# Fitting a nanobody to a DUF5611 protein

The surface our binder covers is built from helices, neighbouring loops and a few strand residues, and it mixes hydrophobic side chains with polar and charged ones. It belongs to a DUF5611 domain-containing protein from Methanomicrobiaceae. All structures and binding effects here are computed predictions, not experimental measurements.

Target: MQEYPIKRGFKEGLKERMYEGIEEYFGLKPEDNDGVLTISSGAFKKMTVSLGDKEKALVVDTESDISLYDNLPEEEADRIVLETSRKYNKYLEFVTGYNTKERKKKATDAAKKSK

Starting nanobody: EVQLVESGGGVVQPGGSLRLSCAASGFLLNVVKMYWYRQAAGIERELIASISSGGRTNYVDSVKGRFTISRDNSENTMYLQMNSLRAEDTGLYYCARGVLTFDPVTGRFRLPFDYWGQGTLVTVSS

The two are predicted to dock like this:
């Protein structure tokens, strides 16, 4: 489970972007269980998305498809893995307002303060 | 914790046979794809054989017909039967598991062969 902070200026409309972004970037309608969205796509057997406490962060939990490389030629599985990563990072940028480099920096800075 | 322990290596003459073992602990080897790799001196590790969770096997051309991968699920152990050994088969033999992992901080997956045992040495010489 990973929690992602929301950039200032992106807090309004956060819930709408959380929903819209699933279809926009993964091309799927999510299963919605009381605001917990679930999909299966690409290299993810399961991806769940919700808002954190006070709706100030995006919370994502993932389960990888460990059978992907069993069932496909390695080259095709590699392509799916890269595409899934790209979609994931674009989705997070759309919802949170931070790109991957910025999110990595925030996670690194938070880990240093917690220690 | 996950461990892979290779054994069964040794010195053999050309045309001889060896059976390598890969004992797994910390996971069930029949639920993931498993691999055999080898590394000769001065060369990158090369894939030689694999077995899927369902038992499907694959081999590189240089070992087809000479090597056979198998497993014993009750012993949580994978095997590599090597027949008709040649000098070019000399090297350090590794087993590996194929577990796709995801890093949510970077949004990147790791390749399935990031887990290696210590290896077992096979020397084919007259």

Numbering is sequential along each chain, not by an antibody scheme. Of the nanobody's binding loops, CDR3 initially supplies most contacts: its F102 and F109 both lie against target F44. Binder K33 in CDR1 and S53 in CDR2 meet target D70. Each design is compared with the working design, the best so far.

## Design 1: L29→D and S52→Q

This variant's predicted affinity is higher than the starting nanobody's. In CDR2, serine 52 only grazes target D70, whereas the longer glutamine hydrogen-bonds to the backbone of target Y69. Position 29 has no steady contact either way, but its CDR1 neighbours N30 and V32 settle against target I66. Either mutation could be responsible, and both are carried forward.

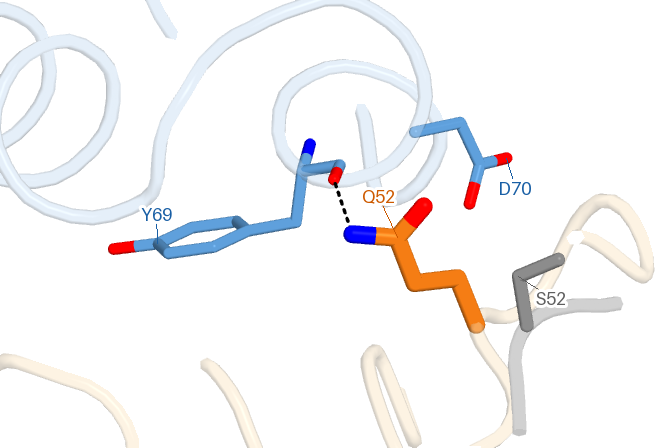
S52→Q, with the old side chain gray, the new one orange, and target Y69 and D70 blue. Dashes in these pictures mark polar contacts in a single prediction; a bond that most other predictions lack is treated as absent in the text.

## Design 2: D29→I, Q52→S, G98→S and V105→I

With these mutations in place, the nanobody is predicted to bind worse. In CDR3, I105 adds contact with target A107, while binder positions 29 and 98 still have no steady partner. Restoring serine 52 removes the bond to target Y69, and CDR1 loses its packing against target I66 and Y69. These losses plausibly outweigh the gains.

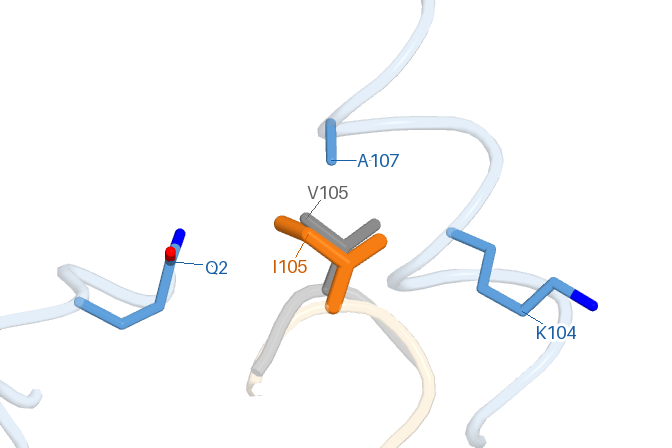
V105→I beside target Q2, K104 and A107.

## Design 3: Q52→R and G107→L

The modelled binder appears to hold the target less tightly. R52 keeps the bond to target Y69. In CDR3, L107 trades glycine's backbone bond to target N89 for packing against target Y4, Y88, N89 and L92, and binder T106 also loses its bond to N89. Glycine permits backbone shapes that leucine disfavours, so the loop may fit less well.

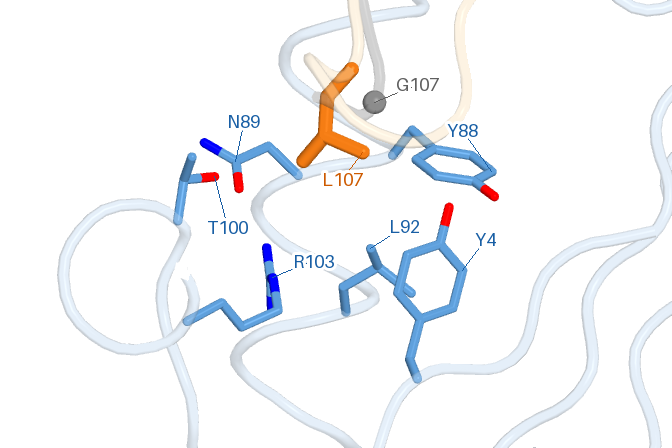
G107→L among target Y4, Y88, N89 and L92.

## Design 4: N30→I, V105→I, G107→Y and R108→K

Computed affinity is far lower than the working design's. Y107 spreads across the target and hydrogen-bonds to its S85 and R103, yet binder T106 and F109 lose their backbone bonds to target N89 and S85, respectively. Binder position 30 also leaves target I66. A bulky residue at 107 may disturb its neighbours, though the other mutations could contribute.

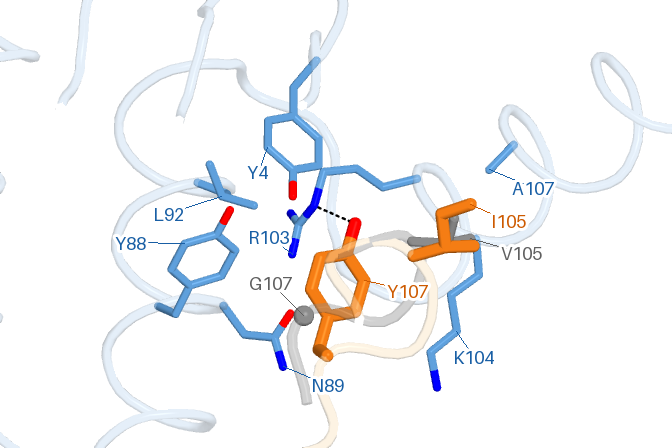
G107→Y and V105→I with target Y88, N89, R103, K104 and A107.

## Design 5: K33→N and L111→I

With this pair, the nanobody is expected to bind about equally well. In CDR1, a salt bridge to target E74 becomes a hydrogen bond, and binder Y35 adds another to E74, perhaps compensating. CDR3 position 111 only skims the target with either side chain. Design 1 remains the working design.

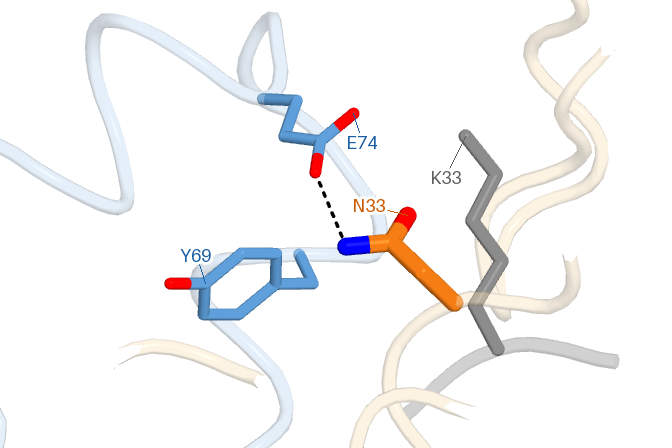
K33→N near target Y69 and E74.

## Design 6: V32→S and P104→L

In the prediction, this binder appears to attach less tightly. S32 exchanges packing against target I66 and Y69 for a hydrogen bond to the I66 backbone. In CDR3, L104 reaches target M1 and Y88, but binder T106 and F109 lose their backbone bonds. Proline's rigid ring may help hold this loop in shape.

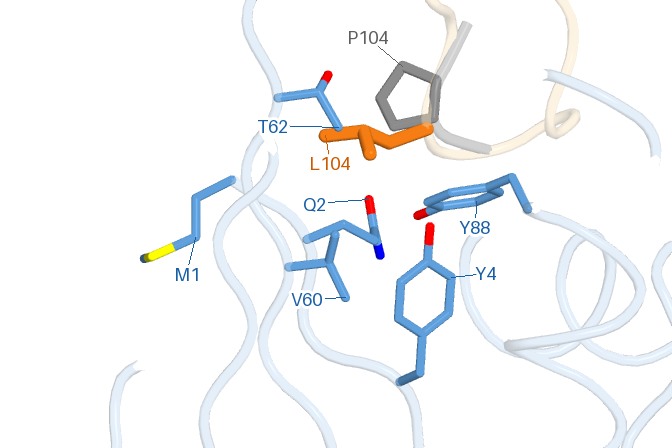
P104→L beside target M1, Q2, Y4 and Y88.

## Design 7: Q52→Y and F102→V

Predicted affinity is close to the working design's. The smaller V102 loses target T62 but keeps F44 and Y88. Binder Y52 lies against target Y69 and D70 and hydrogen-bonds to E74, while binder R56 takes over bonding to the Y69 backbone. Gains in CDR2 may offset a loss in CDR3. Neither mutation is kept.

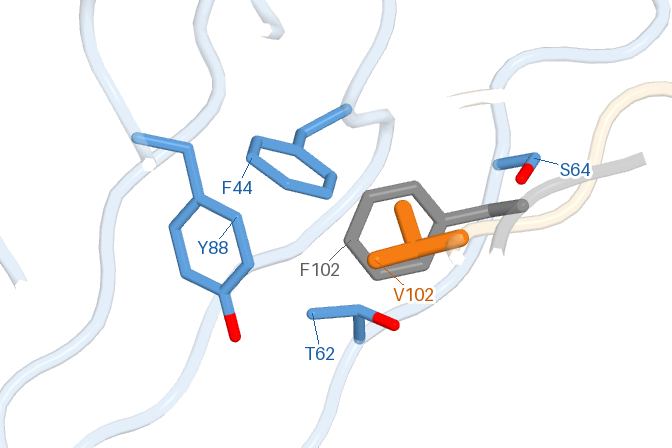
F102→V with target F44, T62, S64 and Y88.

## Design 8: L100→S and R108→E

With these CDR3 mutations, the nanobody is predicted to bind far worse. Leucine 100 rests against target S64 and V81, whereas the small, polar serine merely brushes target Y69. Position 108 also loosens its contact with target S85. Lost hydrophobic packing is a plausible cause, but the charge reversal is not tested separately.

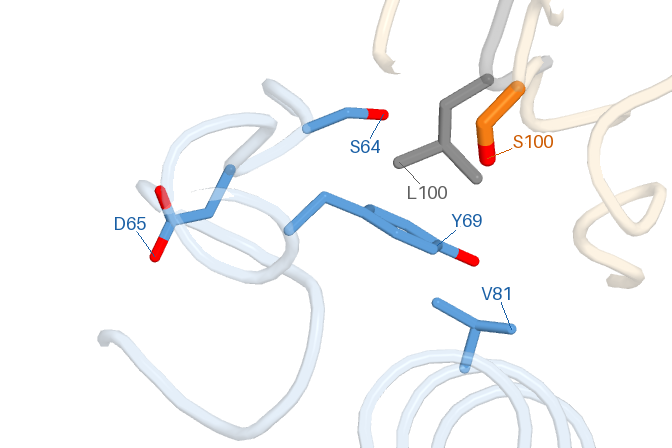
L100→S near target S64, D65, Y69 and V81.

## Design 9: R56→Y and R108→T

Modelled binding appears less tight. In CDR2, R56 only grazes target N71 and L72, and tyrosine finds no steady partner. T108 preserves the contact with target S85. These small contact changes do not explain the decline.

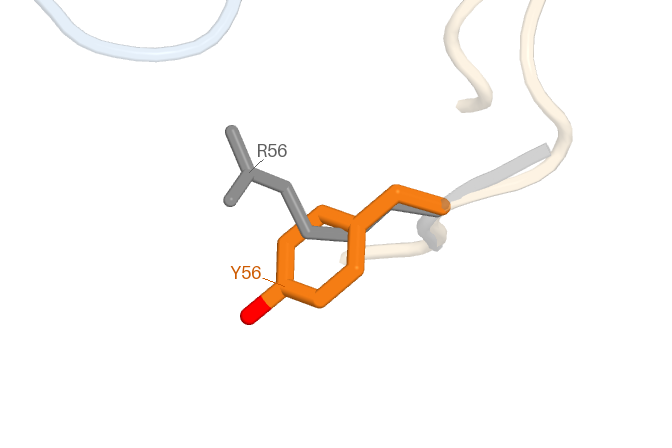
R56→Y, with the old binder laid onto the new pose and no target residue close enough to draw.

## Design 10: V32→P, Q52→T, T101→R and D103→N

Affinity is computed to be lower than the working design's. P32 retains valine's partners, and CDR3 positions 101 and 103 have no steady contact before or after. The shorter T52 bonds to target D70 instead of the Y69 backbone. Binder N30 and R108 lose their packing against target I66 and S85, respectively, suggesting a cost spread over several loops.

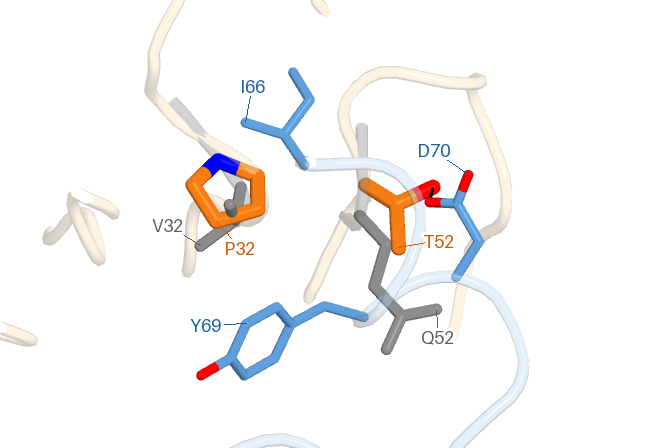
Q52→T and V32→P beside target I66, Y69 and D70.

## Design 11: G54→S, L100→G, F102→R and V105→F

This nanobody is expected to bind far worse. It cannot be placed reliably on the target, so its new contacts are unknown. Previously, binder L100 and F102 covered target V81, F44 and Y88. Removing one hydrophobic side chain and making the other charged probably suits that surface poorly.

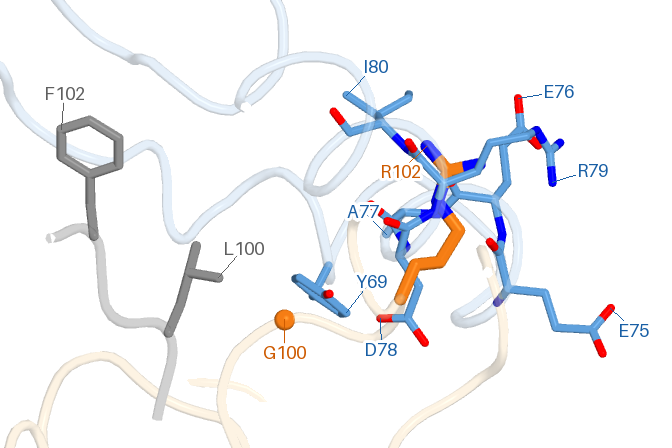
L100→G and F102→R, with the variant laid onto the earlier design's pose and target Y69 and E75 through I80 drawn.

## Design 12: D29→F, M34→A, Q52→S and F109→L

The binder is predicted to hold on far less tightly, and again its bound position is uncertain. In the working design, F109 sits against target A43, F44, V81 and T84. Leucine may fill that space poorly, but binder Q52 and two CDR1 residues change too, so the cause is unresolved.

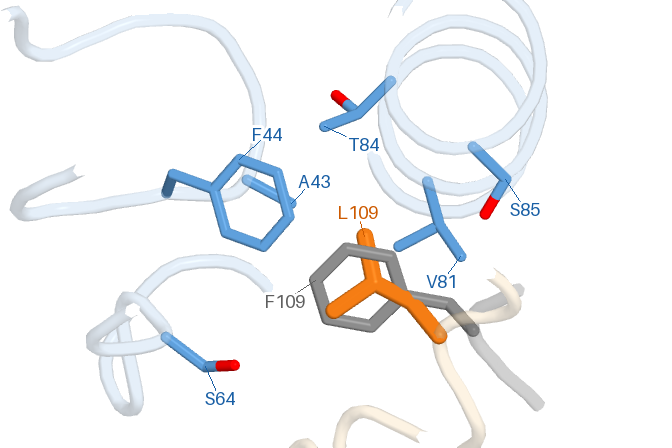
F109→L with target A43, F44, V81, T84 and S85.

## Design 13: V32→I, G54→Q, G98→R and R108→E

Predicted affinity is higher than the working design's. In CDR3, glycine 98 has no steady contact, whereas arginine forms salt bridges with target E74 and D78. In CDR2, Q54 both packs against and hydrogen-bonds to target D70, where glycine offers only a backbone bond. I32 keeps target Y69 but loses I66, and E108 only skims target S85 and N89.

Complementing the acidic helix is an attractive explanation, though no mutation is isolated. All four enter the working design. Since R108→E is tolerated here, L100→S becomes the likelier culprit in design 8.

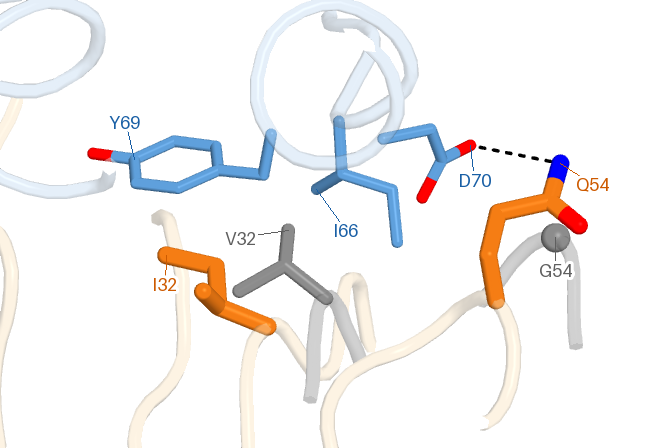
V32→I and G54→Q near target I66, Y69 and D70.

## Design 14: M34→S and V105→L

With this pair added, the nanobody is expected to bind better. Position 34 has no steady target contact either way, and L105 only brushes target K104, against which valine packs. Elsewhere, binder I32 regains target I66, binder S53 bonds to the I66 backbone, and binder Q52 replaces Q54 in packing against target D70. Binder R98 loses its bridge to target D78. The benefit may therefore be indirect, through the seating of the loops. Both mutations are kept.

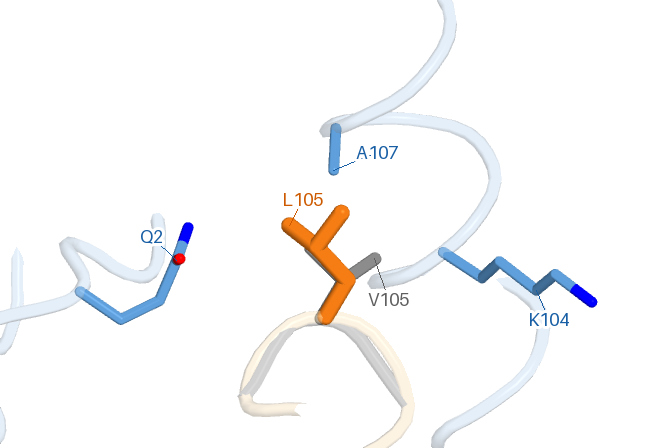
V105→L beside target Q2, K104 and A107.

## Design 15: V31→E, S53→D, F102→Y and L111→V

The modelled binder appears to hold the target far less tightly. S53's hydrogen bonds to target D70 give way to an aspartate close to that same negative residue, which suggests repulsion. In CDR3, Y102 loses target T62 and Y88, and the shorter V111 loses target V81 and L82. Position 31 remains marginal. Both charge and lost packing may contribute.

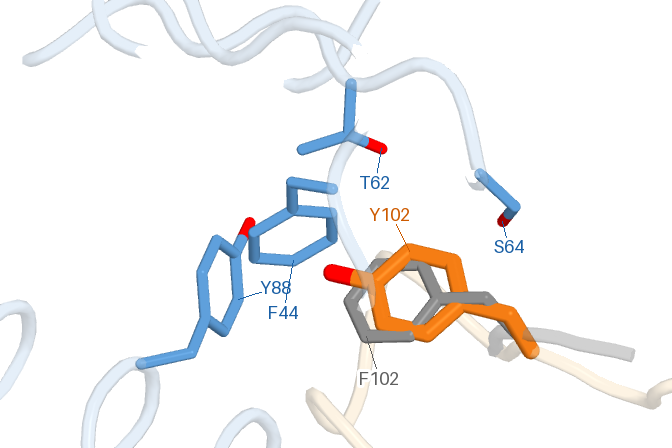
F102→Y with target F44, T62, S64 and Y88.

## The resulting nanobody

Design 14 is the best overall, with predicted binding far better than the start's. It carries L29→D, V32→I, M34→S, S52→Q, G54→Q, G98→R, V105→L and R108→E.

Final sequence: EVQLVESGGGVVQPGGSLRLSCAASGFLDNVIKSYWYRQAAGIERELIASIQSQGRTNYVDSVKGRFTISRDNSENTMYLQMNSLRAEDTGLYYCARRVLTFDPLTGEFRLPFDYWGQGTLVTVSS

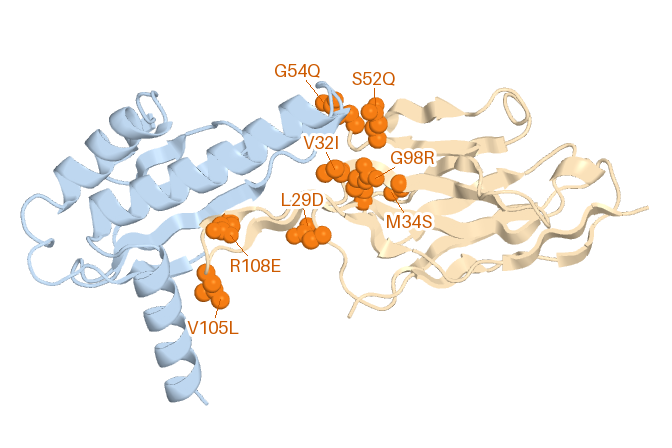
The final complex, with the target pale blue, the binder pale orange and side chains that differ from the start as orange spheres.

## What this target wants

Because the mutations come in groups, preferences at single positions are inferences. The predictions favor hydrophobic CDR3 side chains, L100, F102, F109 and L111, over target F44, V81, L82 and Y88, although valine is tolerated at 102 alongside binder Y52. They also favor keeping binder P104 and G107, in a stretch whose backbone bonds to target Y4, S85 and N89.

Around target I66, Y69 and D70, they favor a hydrophobic residue at binder position 32 and neutral hydrogen-bonding residues at 52 to 54. An arginine at binder position 98 complements target E74.

They argue against an acid facing target D70, small or polar replacements for binder L100, a charge at binder position 102, and bulk at 107 that gains contact at the expense of the loop's backbone bonds.